Successive edits to a minibinder for a bacterial carbonic anhydrase

The target was a bacterial carbonic anhydrase.

Target sequence: MAKEGRCVTAINCMDGRVQLPLINYLKSRYRADYVDMITLPGPNKILAEKKDRCALRSVKRCSGISVNLHGSDLIVLAGHYDCGGNPANKKIQEKQTKKAAKLIRGWFPDVQIICLWINRNWQVKEIK

Starting minibinder: NMTREDMLKLVKKQQKHMEKRLKRHLKKKARKAGKGGEEEEDEDDEYDDNIDEDDLLEFAVLNMIMKNPPETPEALMYMFFYYQ

A model of the two together, with the target as the first chain:
Amino acid sequence: MAKEGRCVTAINCMDGRVQLPLINYLKSRYRADYVDMITLPGPNKILAEKKDRCALRSVKRCSGISVNLHGSDLIVLAGHYDCGGNPANKKIQEKQTKKAAKLIRGWFPDVQIICLWINRNWQVKEIK
Amino acid sequence: NMTREDMLKLVKKQQKHMEKRLKRHLKKKARKAGKGGEEEEDEDDEYDDNIDEDDLLEFAVLNMIMKNPPETPEALMYMFFYYQ
Repeated sequence: MAKEGRCVTAINCMDGRVQLPLINYLKSRYRADYVDMITLPGPNKILAEKKDRCALRSVKRCSGISVNLHGSDLIVLAGHYDCGGNPANKKIQEKQTKKAAKLIRGWFPDVQIICLWINRNWQVKEIK
Repeated sequence: NMTREDMLKLVKKQQKHMEKRLKRHLKKKARKAGKGGEEEEDEDDEYDDNIDEDDLLEFAVLNMIMKNPPETPEALMYMFFYYQ
């Protein structure tokens, strides 16, 4: 019997400080029962720059499993304050996150994609 | 649990999506080549239509699946979700 409940896909930094904040946000705001966490060091930069081919393939494969096998209809992509893998400021990270979302929309055109910023107080904010 | 039929529907859907991306990519490439190479692409495009080697490989695999679908759900699942 298939597992019941809402699955949401999260592409997030591996930084330990931003795991629970993002998961809790998705459970509360988007009523996620399960969060498929796909982590890399600074994934917004990695996806926006498109230089690390192995990382791009991995994110796409994991996202595809989450969407197509687990039934996720929502992918979130987060940048965060004090990111070691992406030391750019908030403004630059937001642009990178939006550029990365554009790539992900090309992969999964029927899935809602939301860009997020996790601030210095570890609160999750949506990027317009 | 996804059936073989459900997986084939997803493969076909993804195949059609890749066809649309390729058409848009080739259209942009033809326009760029005819205008001296300057990127007049509006940066607020909603989709990234660039096609790279990994996209072409995925498309080739999708085409192979649709032309000769694996008989078992296990083989199809492997080719579609976990292919190399």

All structures and changes in binding described here were predicted by a computational model, and none was measured.

The first mutant carried N1R, L10I and D45S. Binder N1 had grazed target M1, L10 had rested against target N68, and the backbone of D45 had hydrogen-bonded to target K102. Predicted binding was essentially unchanged, so the starting sequence remained the working design. R1 found no lasting partner, but I10 still met N68 and S45 kept the bond to K102. Isoleucine is close to leucine in size, and a backbone bond needs no particular side chain, which probably explains the tolerance.

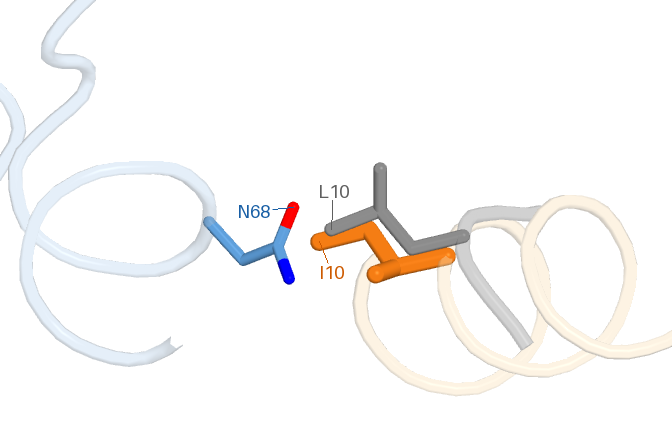
L10I beside target N68, with the old side chain in gray, the new one in orange and target residues in blue. These views use one predicted model apiece and draw its polar contacts as dashes; the text counts only contacts that most of the models share.

The next mutant paired R21Y with D55E. Both binder positions lay near target K60, with R21 presenting a like charge and D55 forming a salt bridge. By the model, this mutant was less likely to bind, and it was dropped. It had no reliable pose from which to read new contacts. The tyrosine may have been too bulky, or the longer glutamate may have misplaced the negative charge.

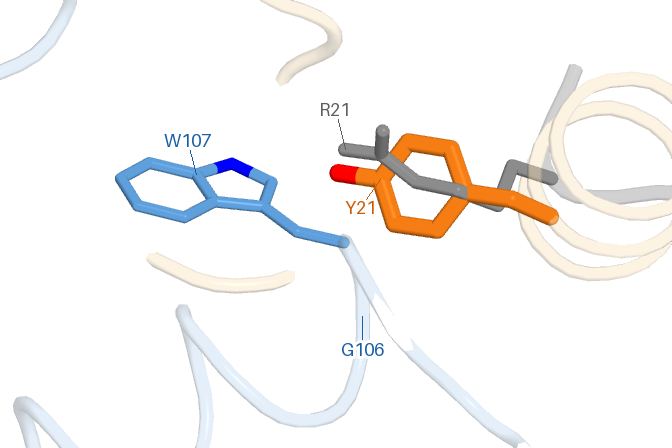
R21Y with target G106 and W107.

H17Q, E40G and D48G followed. Binder H17 had hydrogen-bonded to the backbone of target G106 and leaned on P109, while E40 had no regular partner. D48, in a binder loop, had formed a salt bridge with target K50 and a backbone hydrogen bond with K102, and lay against K102 and L103. The edits were predicted to diminish binding and were not kept. The model could not place the mutant with confidence. The glycines removed negative charge and may have loosened the loop, though the glutamine could also have been responsible.

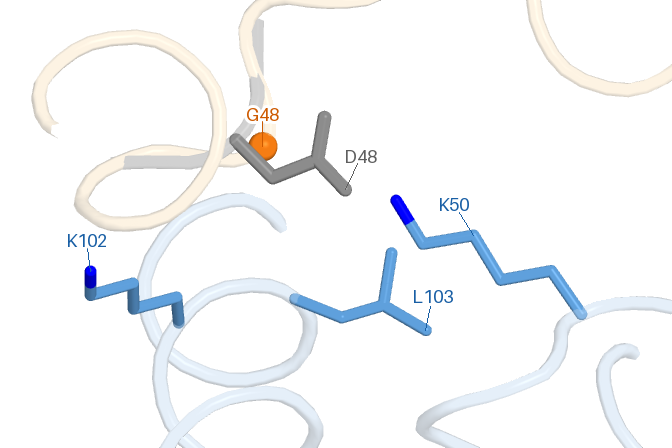
D48G with target K50, K102 and L103.

Another mutant combined R21F, D48Y and E58I. These replaced the binder arginine near target K60, the aspartate paired with target K50, and a glutamate that formed its own salt bridge with K60. The model judged it less likely to bind, and the working design stood. Its pose was uncertain, but exchanging acids for hydrophobic residues would plausibly leave the target's lysines with less to balance their charge.

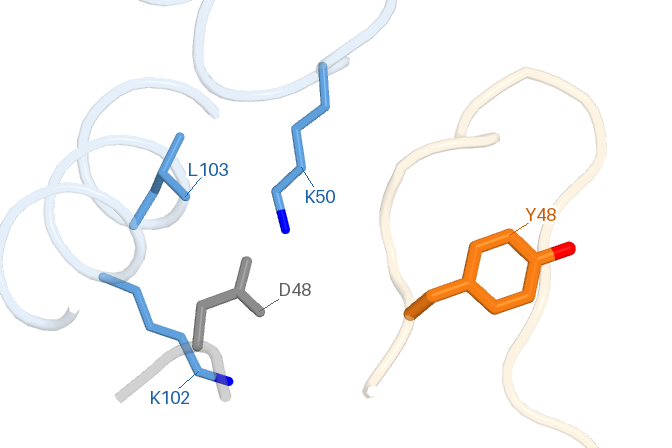
D48Y, laid onto the earlier design's pose, with target K50, K102 and L103.

L10Y and D45Y put tyrosines where the binder had touched target N68 and made its backbone bond to target K102. Predicted binding diminished, and the pair was discarded. No dependable complex emerged. Since isoleucine and serine had been tolerated at these positions, a large ring may have been hard to fit at one or both.

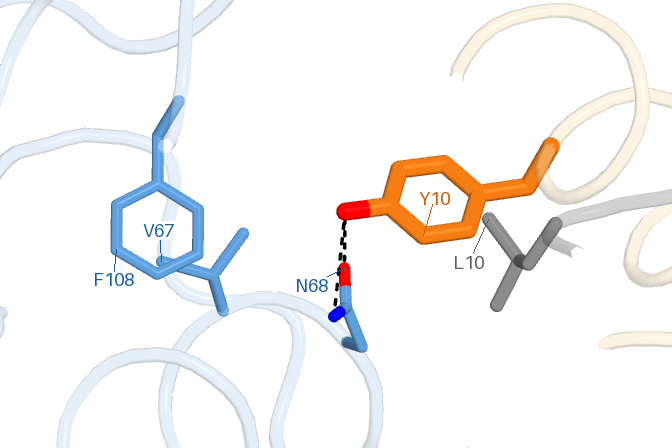
L10Y with target V67, N68 and F108.

D48V was then tried with D54Q. Binder D48 had bridged to target K50, and D54, on the second helix, had formed salt bridges with target R53 and R57. This mutant was less likely to bind, by the model, and was set aside. Its placement was unresolved. Glutamine can hydrogen-bond to arginine but cannot offset its charge, and valine can do neither with its side chain, so weaker electrostatic attraction was a reasonable suspect.

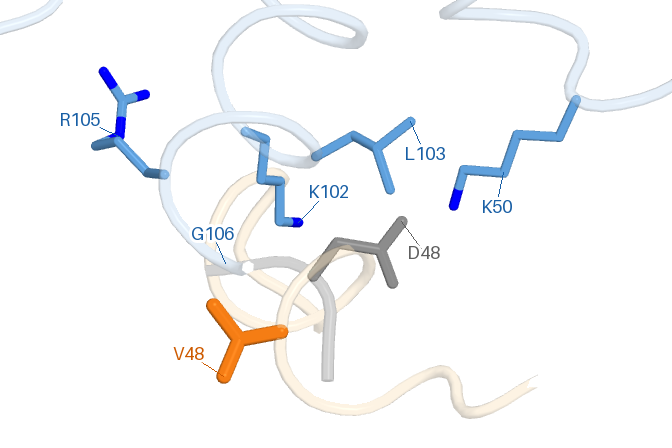
D48V, laid onto the earlier design's pose, with target K50, K102, L103, R105 and G106.

The following mutant carried R21L and F81Q. Binder R21 had sat near target K60, and F81, on the third helix, had covered target I65, N68 and L69. The pair was predicted to diminish binding and went no further. Although there was no trustworthy pose, a flexible, polar glutamine seemed a poor substitute for an aromatic ring on this largely hydrophobic patch. The leucine's share could not be separated.

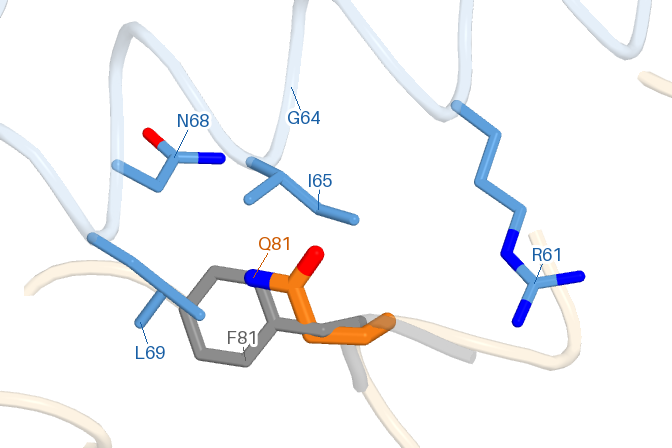
F81Q with target R61, G64, I65, N68 and L69.

R21A and D48L again replaced the binder arginine near target K60 and the aspartate that engaged target K50, K102 and L103. The model found this mutant about as likely to bind as the working design, which stayed in place. Neither new residue held a contact, and binder Y47 left target R105 and P109. However, binder E43 now bridged to target R105, and binder E46 bridged to K50 and lay against K99. Neighboring acids had apparently stood in for D48, suggesting that it was dispensable when the loop could rearrange.

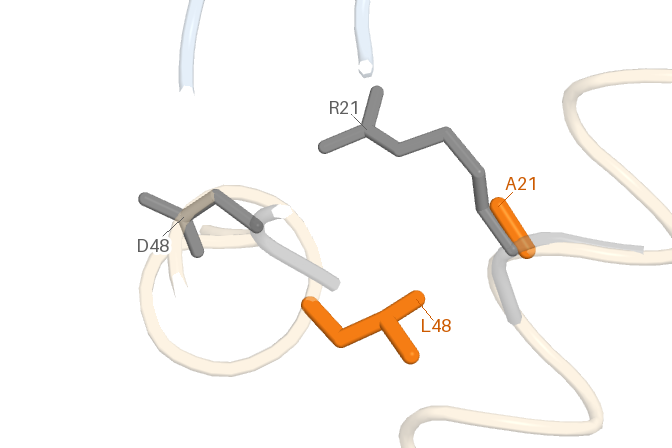
D48L and R21A, with the old binder laid onto the new pose and no target residue close enough to be drawn.

M7F, L22M and E46P came next. Binder M7 and L22 had made no lasting contact, while E46 had rested on target R105. The edits were predicted to boost binding, and this mutant became the working design. F7 lay against target L69, the backbone of P46 hydrogen-bonded to R105, and M22 made no contact. Binder F81 added a backbone bond to target R61 and contact with G64, and Y82 reached R61, while Y47 lost target P109 and D48 lost L103. Added hydrophobic contact and a stiffer loop could both have helped, but no edit was tested alone.

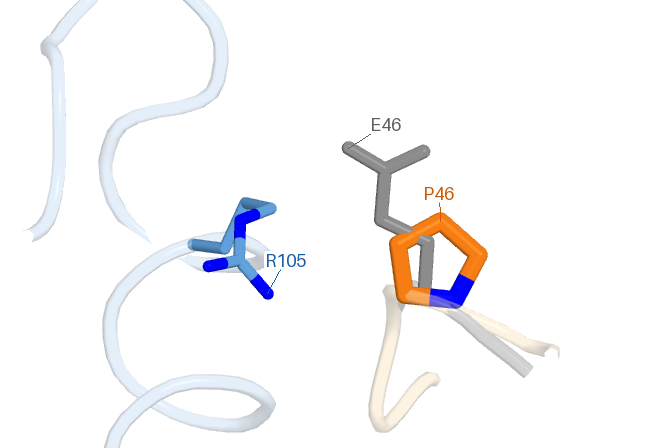
E46P with target R105.

On this new background, D54R, F81H and Y82L were introduced together. Binder D54 had paired with target R53 and R57, F81 had spanned the surface from target R61 to L69, and Y82 had leaned on R61. By the model, the mutant was far less likely to bind, and it was rejected. No convincing pose was found. An arginine facing arginines would be expected to repel them, and the smaller residues at 81 and 82 may have covered the target less well.

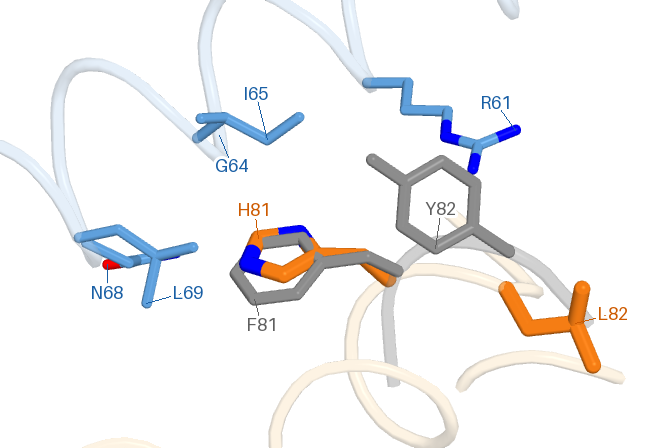
F81H and Y82L with target R61, G64, I65, N68 and L69.

The next mutant carried M2E, D54E and D55K. Binder M2 had only brushed target M1, N68 and L69, whereas D54 had bridged to target R53 and R57, and D55 to K60. Predicted binding diminished sharply, so the working design was retained. The complex could not be modelled reliably. Placing a lysine opposite K60 was the most obvious liability, although the longer acid at 54 may have contributed.

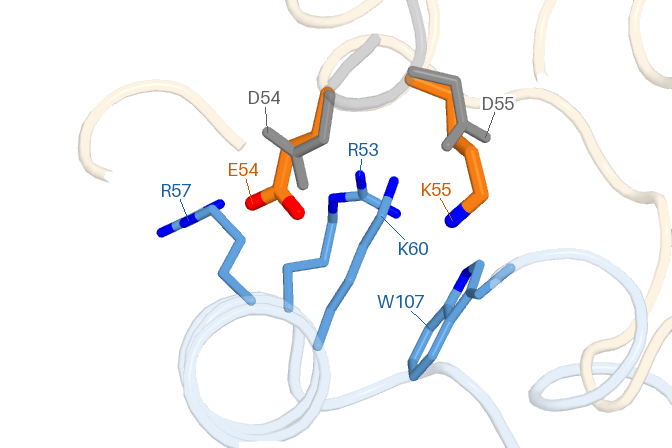
D54E and D55K, laid onto the earlier design's pose, with target R53, R57, K60 and W107.

F7L, L10Y and D54S altered the binder residues that met target L69, target N68 and the target arginines R53 and R57, respectively. The combination was predicted to diminish binding greatly and was abandoned. With no secure pose, the cause could only be inferred. Serine gave up the charge that suited the arginines, and tyrosine at 10 had already appeared in a weaker prediction.

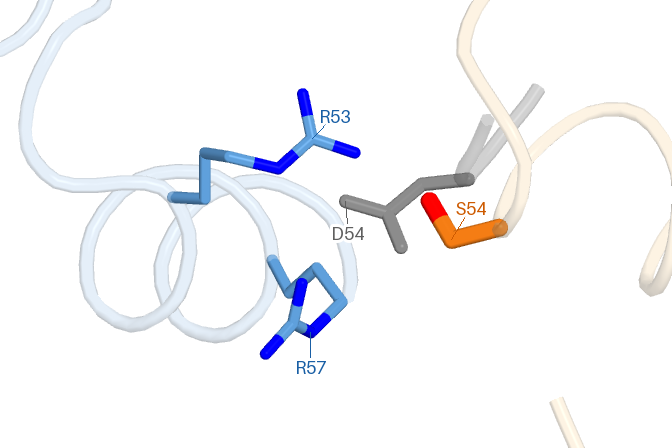
D54S with target R53 and R57.

K29L, N50D and A75G changed positions with little part in the interface. Binder K29 and A75 had no regular partners, and N50 had just reached target K50. The edits left predicted binding about where it was and were not adopted. D50 formed a salt bridge with target K50, while L29 and G75 made no steady contact. Binder D48 already paired with that lysine, so another acid may have added little.

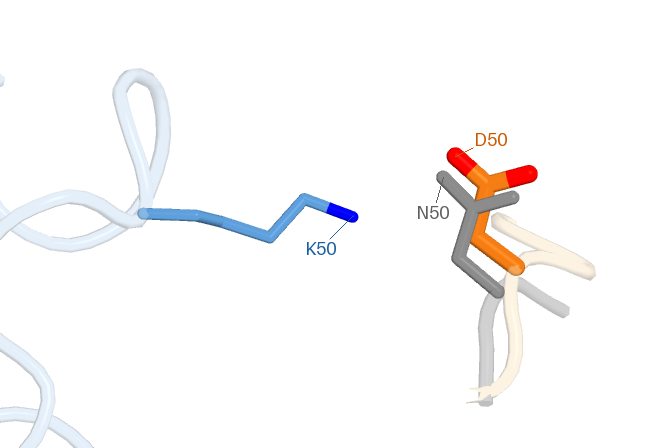
N50D with target K50.

F7M and D54E were tested next. The first reverted the binder residue lying on target L69, and the second lengthened the acid paired with target R53 and R57. The mutant was less likely to bind, by the model, and was not kept. Its pose was in doubt. The reversion may simply have undone an earlier gain, but every mutant that replaced D54 had fared worse, which hinted that both the charge and the short reach of aspartate mattered.

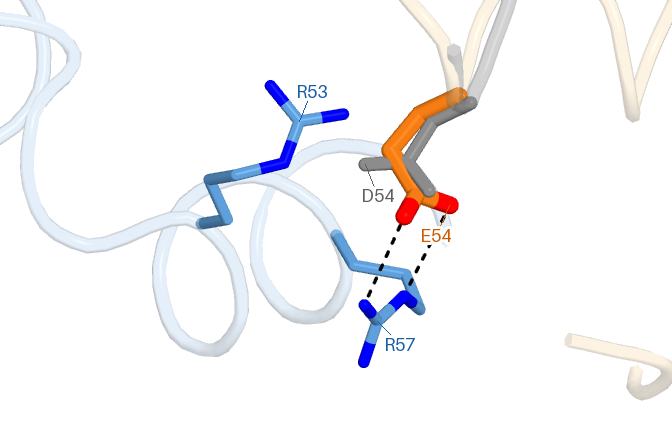
D54E with target R53 and R57.

H17N was then combined with M77K. In the working design, binder H17 rested on target P109 but no longer bonded to G106, and M77 had no stable contact. The pair was predicted to boost binding greatly, and the mutant became the working design. N17 hydrogen-bonded to the backbone of target G106 and W107 while staying against P109. K77 lay on target L69, which binder F7 no longer touched. Binder Y47 reached target G106, D48 bridged to K99 and N50 settled against target K50, while Y82 left R61. A short amide is well suited to exposed backbone groups at the end of a helix, and the hydrocarbon stem of lysine can cover a leucine. Either could have driven the gain.

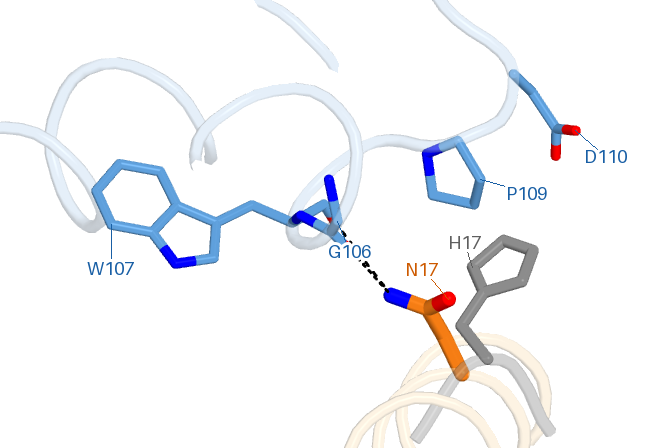
H17N with target G106, W107, P109 and D110.

L26K, K29L and E71K changed binder residues that had no persistent contact with the target. The model rated this mutant more likely to bind, and it became the working design. None of the new side chains engaged the target either, so contacts did not explain the gain. An effect on the binder's own fold was possible, and K29L had earlier been part of a mutant with no predicted benefit.

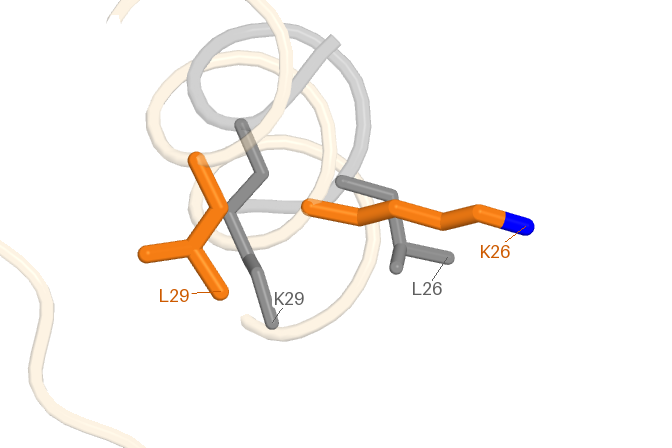
L26K and K29L, with no target residue close enough to be drawn.

That mutant was the best design overall, carrying M7F, H17N, L22M, L26K, K29L, E46P, E71K and M77K. By the model, it was far more likely to bind than the starting design, and its interface was predicted with confidence.

Final minibinder: NMTREDFLKLVKKQQKNMEKRMKRHKKKLARKAGKGGEEEEDEDDPYDDNIDEDDLLEFAVLNMIMKNPPKTPEALKYMFFYYQ

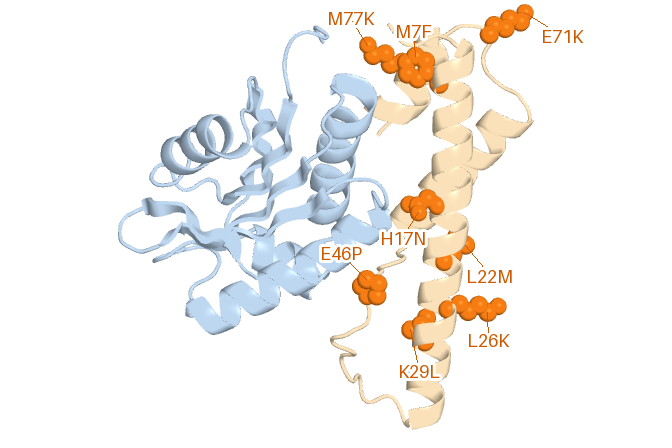
The whole final complex, with the target in pale blue, the binder in pale orange and side chains that differ from the start as orange spheres.

For this target, the predictions favored acidic side chains opposite its lysines and arginines. In the final design, binder E53 and D54 paired with target R53, D54 also lay against R57, and D55 and E58 paired with K60. In the binder loop, E41 and D48 met target K99, D48 also met K50, backbone groups at 43 and 45 bonded to K102, and Y47 rested on R105 and G106. Binder K13 supplied a positive partner for target D110.

The predictions also favored nonpolar cover for the target helix bearing G64, I65, N68 and L69. Aromatic F81 and Y82, a medium-sized aliphatic residue at 10 and the stem of K77 provided it. Toward target G106, W107 and P109, they favored the short amide of N17, with R21 lying alongside G106 and W107.

The changes to avoid, as far as combined edits could show, were replacing D54, D55 or E58, putting a polar residue at 81, and placing tyrosine at 10 or a large hydrophobic residue at 21. Removing D48 was tolerated only in a mutant where nearby acids appeared to take its place.